Q: What surface does this binder cover? The target is a DUF1722 domain-containing protein from Alkalihalobacterium: MENVKHLKVARRVAERIWAVNKYEIMAKGYDQYKEISKSFRLLDSFTRIEAVYFQINEILNLPYKKGAVITTLEHIWGYFKKKATSEEKEAFFQALEKCKLLDCVSFDNFPPEVIQCRNVLGRLLDQYPDSYLQVSRFLHPERSWDEVTVRNRRFVWKNGIVFIHEAE

The starting design is an 86-residue minibinder: MSELLKLIEEFLKELAKQVKENGKLSKEDIKKLEKAAYEAYKNGESFEFFDLVYETEDDLGSDAMHAFNKLQLAITELEDLDDEEE

Co-folded model of the target and the binder:
Amino acid sequence: MENVKHLKVARRVAERIWAVNKYEIMAKGYDQYKEISKSFRLLDSFTRIEAVYFQINEILNLPYKKGAVITTLEHIWGYFKKKATSEEKEAFFQALEKCKLLDCVSFDNFPPEVIQCRNVLGRLLDQYPDSYLQVSRFLHPERSWDEVTVRNRRFVWKNGIVFIHEAE
Amino acid sequence: MSELLKLIEEFLKELAKQVKENGKLSKEDIKKLEKAAYEAYKNGESFEFFDLVYETEDDLGSDAMHAFNKLQLAITELEDLDDEEE
């Protein structure tokens, strides 16, 4: 594992890692999403890249907000609404309504109603592939938030530093 | 700010105005956004393009943000991540 030495490469990697985590962060709060967006406007030093890493890491440890999760599910539904059948639309909005009826306003882990709604979106993604949603961590929670593979090269963002692994 | 980025900034403000007035963007507007992103990439100004979008994203509506998410992914795939350049 070797440190990335050029600022442009480190920033390109950070941009891609953020891109795949946008909906996960949005589910923590739209205000949190906007704060990260602002941090990327002036990402012109390794010190600022390090700072935004810790900012994202801290946000990802926050509980989910019910309202933000519902908004995120609706944003993702928007990718399918022109393609989906009437039956698929009904299935999504029935699952979404169960999420809206939850009593809790925040949670560390998704309750079954949220998992069900996400599963509906996952099945829609299988039926109607989308290049961004296929890498979005919100729909693929088993993936590590702080790494990406680009053209068979693996990059890891660890403790604020971007590294290159030998990749296939 | 380059001349290209000034034009893109004005275009994004016009898109935001159209969303506010009409509620949505046309397919043609989305294609223009895609073209603007590609021109910025060819001019070596991808980061500056992303910054302009981030400044206006609350006002651009979902269709534009779906397109931007795909463009951000595509551009970071195309960009040279070889740490030997510069």

A: Its third and fourth helices cover a mostly helical face, where arginines and lysines surround aromatic side chains. Every structure and outcome here is a prediction, with no measured affinity behind it.

Q: How does D51E + D58K + L78F change binding?

A: It is predicted to erode binding sharply. In helix 3, D51 and D58 lose their salt bridges to target R11 and K34, and a lysine facing K34 plausibly repels it. F78 meets target R12 and V150, but the binder shifts. The starting design remains the working design.

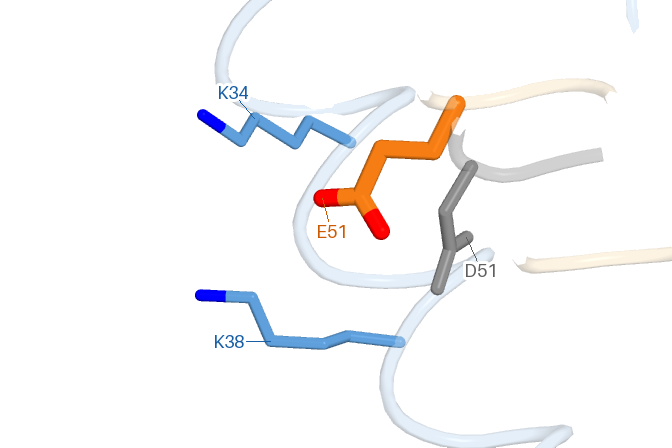
D51E near target K34 and K38, with the old binder laid onto the new pose, the old side chain gray, the new orange and target residues blue. Here and below, any dashes link polar atoms that lie close in one sampled model; some don't hold up in repeat predictions, and the text doesn't count them.

Q: Where does L73E + E79D land relative to the working design?

A: Far below it, with no reliable predicted pose. In helix 4, L73 lies against target R16, Y132 and V135, while E79 pairs with target R12. Putting a charge into the leucine's largely nonpolar site may be costly.

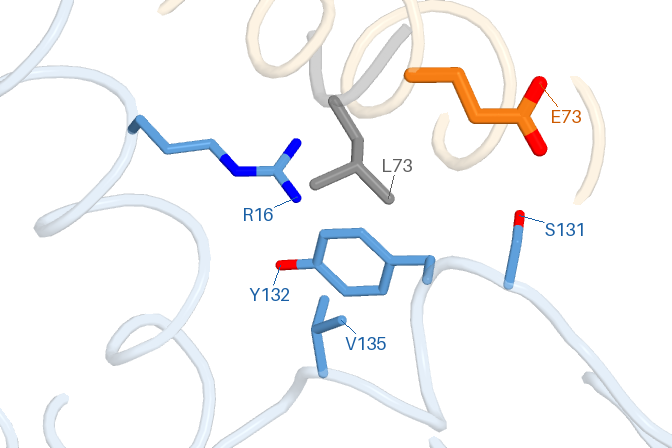
L73E with target R16, S131, Y132 and V135.

Q: Does E57K + H66I improve or worsen binding?

A: It is predicted to worsen it. Position 57 loses its faint touch on target Y33 and S37. H66 rests on target G78 and Y79, whereas isoleucine keeps only Y79. The binder shifts, breaking its D51 bridge to target R11.

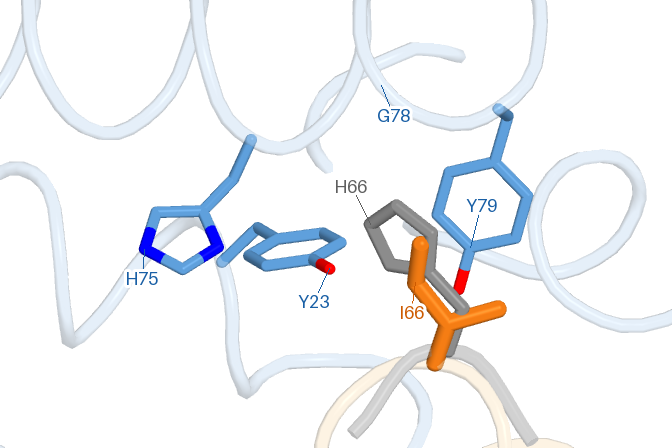
H66I with target Y23, H75, G78 and Y79.

Q: Should F47N + H66V + D80S go into affinity maturation?

A: No; predicted binding falls steeply. N47 hydrogen-bonds to target R12 but gives up the ring that lay along R11 and R12. V66 misses target G78, and S80 loses a backbone hydrogen bond with R12. Any of these could contribute.

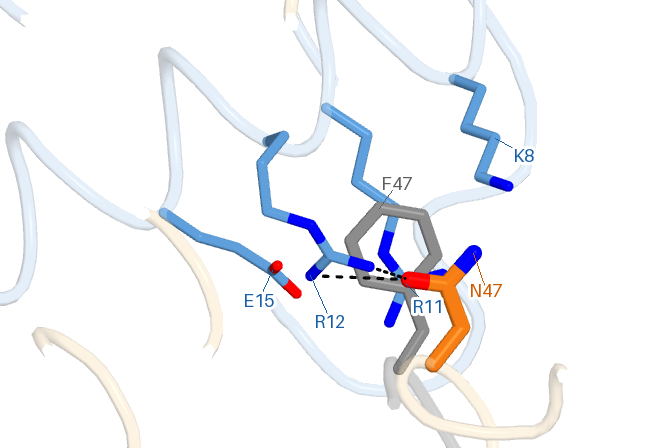
F47N with target K8, R11, R12 and E15.

Q: Evaluate Y54T + D83E.

A: It probably underperforms by a wide margin. Y54 hydrogen-bonds to target E15 and nestles against W18 and F40; the small threonine instead meets Y33, K34 and S37. E83 loses the aspartate's hold on the backbone of target K5 and H6.

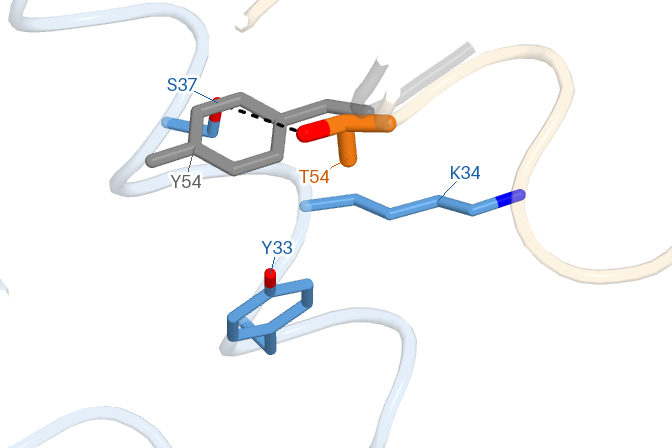
Y54T with target Y33, K34 and S37, the old binder laid onto the new pose.

Q: Would swapping to E57M + H66R improve our hit?

A: Yes, a predicted improvement, so this becomes the working design. M57 only brushes target Y30 and Y33, while R66 keeps both G78 and Y79 despite the like charge of target K81 nearby. Binder Y54 gains a hydrogen bond to target W18. Methionine may suit the aromatic surroundings, but neither mutation is isolated.

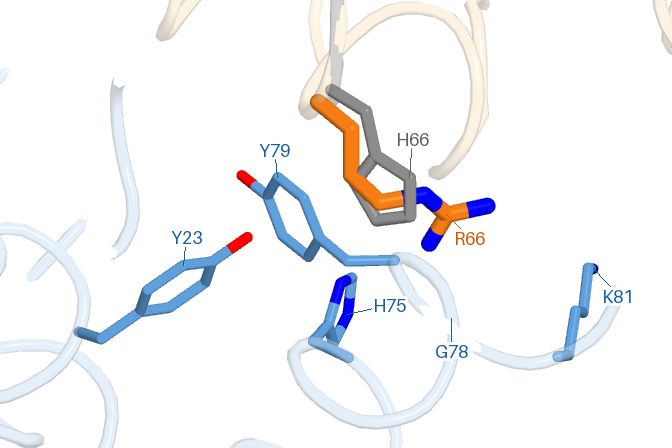
H66R with target Y23, H75, G78, Y79 and K81.

Q: What does R66H + K70R + T76I do to binding?

A: It boosts predicted binding, and all three carry forward. The restored H66 hydrogen-bonds to the backbone of target H75, and R70 retains the salt bridge to target D130. I76 trades hydrogen bonds with target R16 for packing across R12, E15 and R16, whose carbon stems plausibly welcome a nonpolar neighbor.

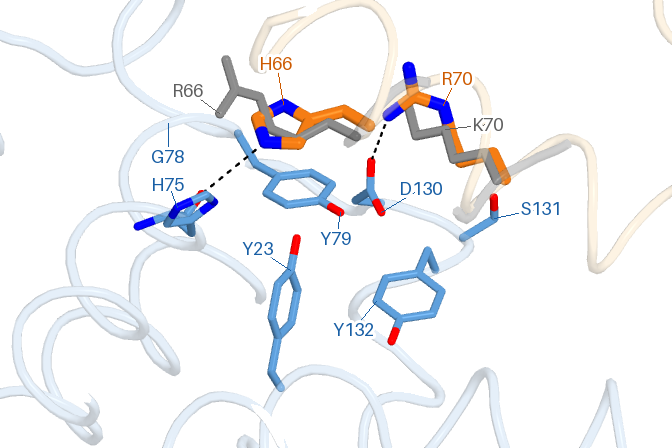
R66H and K70R with target Y23, H75, G78, Y79, D130, S131 and Y132.

Q: Where does E77N + E79K + D83E land?

A: Well below the working design; the prediction finds no dependable pose. E77 bridges target R16 and R151, while E79 and D83 meet R12. Removing one acid and reversing another probably clashes with this arginine cluster.

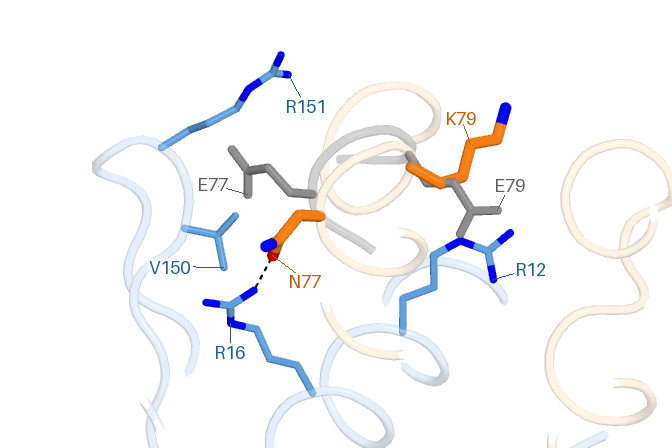
E77N and E79K with target R12, R16, V150 and R151.

Q: Does S62L + E79D help or hurt?

A: It is predicted to hurt badly, leaving the pose uncertain. S62 has no stable target contact, and E79 rests against target R12. Leucine might crowd the interface, but the contacts don't establish a cause.

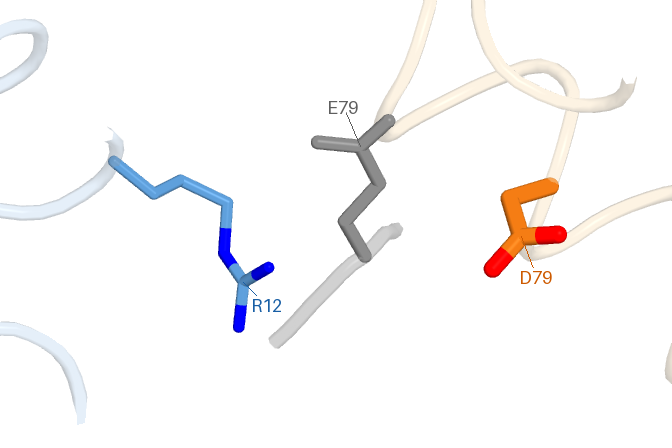
E79D with target R12, the variant laid onto the earlier design's pose.

Q: Should K32E + E77D be taken forward?

A: No; it is expected to undermine binding. Position 32, in helix 2, stays clear of the target. D77 keeps the salt bridge to target R16 but has only a backbone hydrogen bond with R151, and binder D80 loses its bridges to R12 and R16. Glutamate's extra reach may matter.

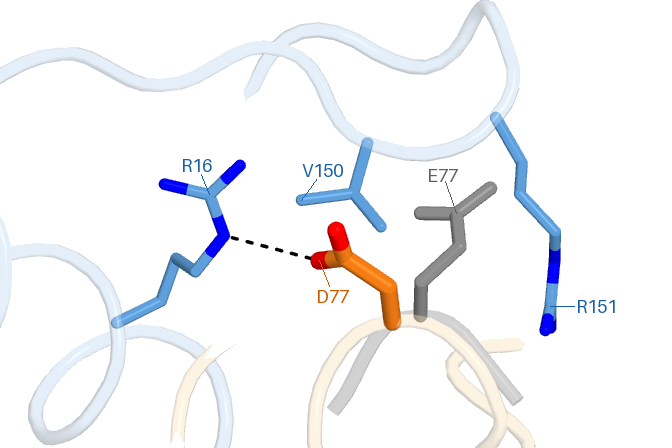
E77D with target R16, V150 and R151.

Q: How does F47L + D51K compare?

A: It probably falls far short. F47 covers target K8, R11 and R12, whereas leucine reaches only R11. K51 loses the salt bridge to R11 and sets a positive charge against target R41, likely a poor match.

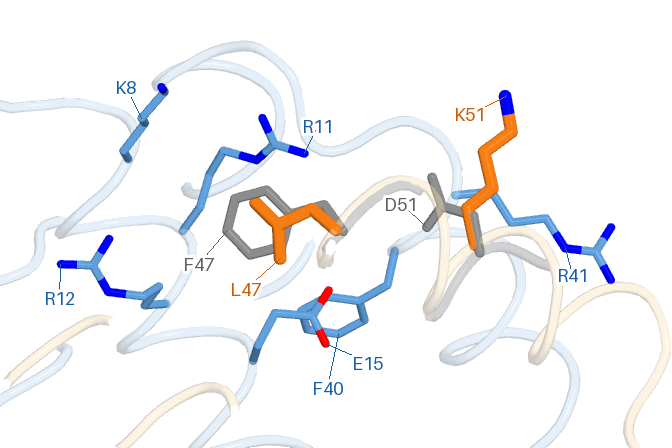
F47L and D51K with target K8, R11, R12, E15, F40 and R41.

Q: Would switching to S62L + M65E + L81E be an improvement?

A: No, a large predicted setback, with no trustworthy pose. Beforehand, M65 grazes target Y33 and L81 leans on target R151. Both mutants carrying S62L lose a clear pose, which casts suspicion on it without isolating it.

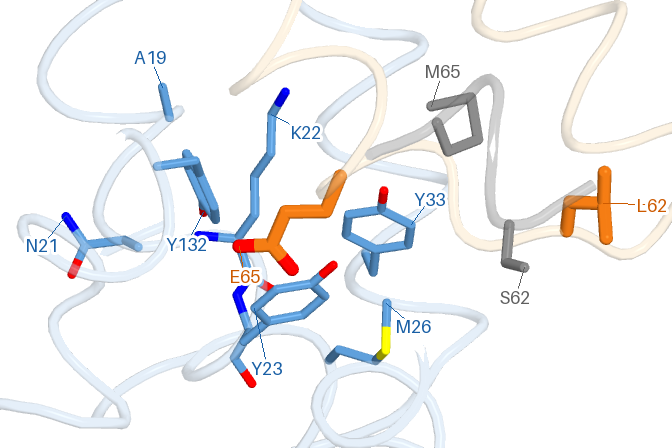
M65E and S62L with target A19, N21, K22, Y23, M26, Y33 and Y132, the variant laid onto the earlier design's pose.

Q: How does D63E + D80A + L81E affect binding?

A: It leaves predicted binding about as is, so the working design stays. E63 preserves the salt bridge to target K82. A80 surrenders bridges to target R12 and R16, while E81 gains one to R151, perhaps compensating.

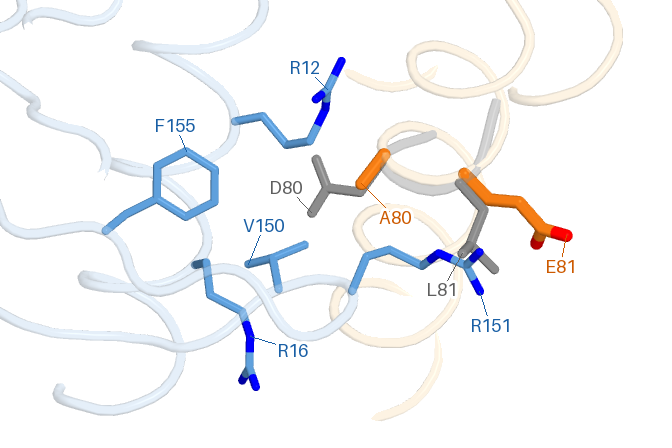
D80A and L81E with target R12, R16, V150, R151 and F155.

Q: Where does F50W + H66S + E84Q land?

A: Far lower in the predictions, with a shifted pose. W50 loses a light touch on target E15. S66 keeps target Y79 but loses H75 and G78, and neutral Q84 forfeits salt bridges to target R151 and R153.

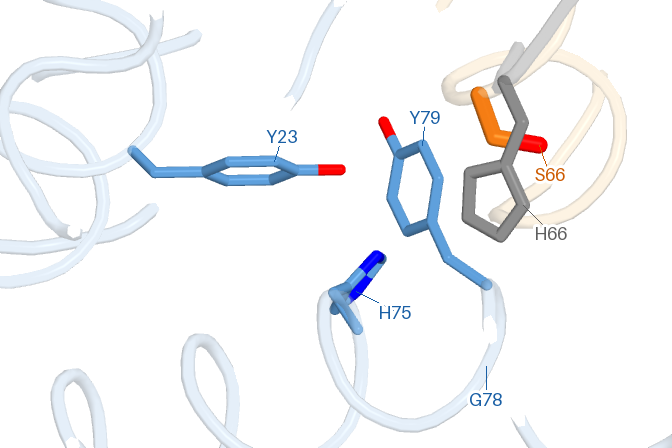
H66S with target Y23, H75, G78 and Y79.

Q: Is F47Y + M57Y + I76V better or worse?

A: Much worse, by prediction. Y47 touches target R11 and E15 but leaves K8 and R12. The smaller V76 keeps only target R12, losing E15 and R16. Y57 adds a hydrogen bond to target Y33, apparently not enough to offset the lost packing.

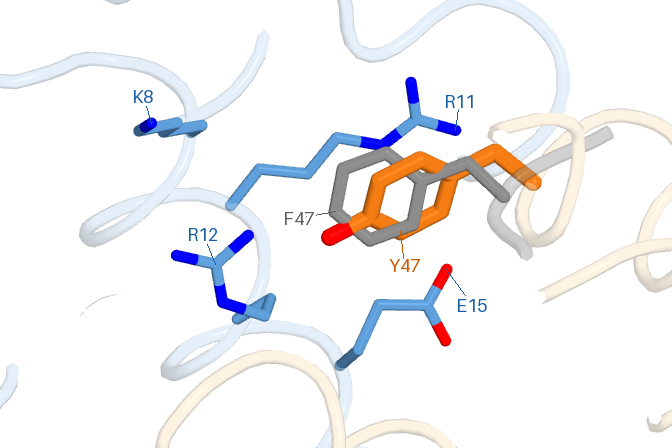
F47Y with target K8, R11, R12 and E15.

Q: Does M65E + E79D belong in affinity maturation?

A: No; modelled binding weakens. E65 gains hydrogen bonds to target Y23 and H75, and D79 forms a salt bridge with target R12. However, binder Y54 loses its hydrogen bond to target E15, and M57 leaves Y33. The new polar contacts may come at helix 3's expense.

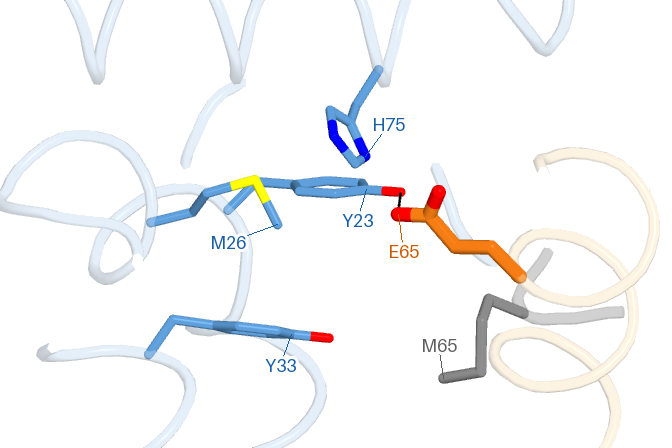
M65E with target Y23, M26, Y33 and H75.

Q: Evaluate R70Y + L73I + E84D.

A: It probably trails the working design by a long way. Y70 rests on target S131 instead of pairing with D130, and the shorter D84 loses target R151 and R153. I73 adds packing on target R16 and V135, so the lost salt bridges are the likelier explanation.

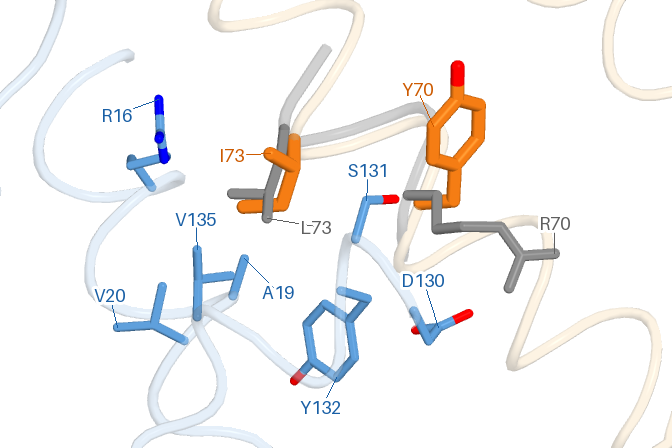
L73I and R70Y with target R16, A19, V20, D130, S131, Y132 and V135.

Q: Which design is best overall?

A: The one carrying E57M + K70R + T76I, predicted to bind better than the start, with a confidently modelled interface: MSELLKLIEEFLKELAKQVKENGKLSKEDIKKLEKAAYEAYKNGESFEFFDLVYETMDDLGSDAMHAFNRLQLAIIELEDLDDEEE

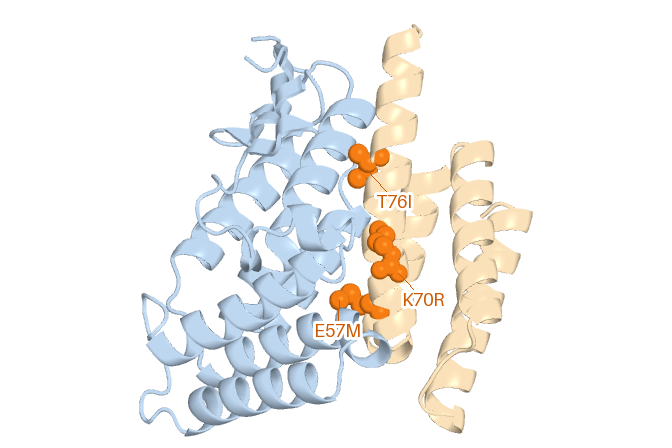
The final complex, with the target pale blue, the binder pale orange and side chains that differ from the start as orange spheres.

Q: What does this target want from a binder?

A: The predictions favor close packing edged with complementary charges, though mutations always come in groups, so individual preferences are inferred.

On binder helix 3, they favor F47 across target K8, R11 and R12, Y54 between target E15, W18 and F40, and M57 against target Y33. Acids at 51, 55 and 58 answer target R11, R41 and K34.

On helix 4, they favor histidine or arginine at 66 covering target G78 and Y79, and nonpolar L73 and I76. Binder N69 and Q72 supply hydrogen bonds to target K22, and a base at 70 meets target D130. An acid at 63 pairs with target K82, while glutamates at 77 and 84 reach the target's arginines around R151. D80 appears negotiable alongside L81E.

The predictions disfavor lysines facing the target's basic residues, shrinking binder positions 47, 54 or 66, shortening its glutamates at 77, 79 or 84, leucine at 62 and glutamate at 73.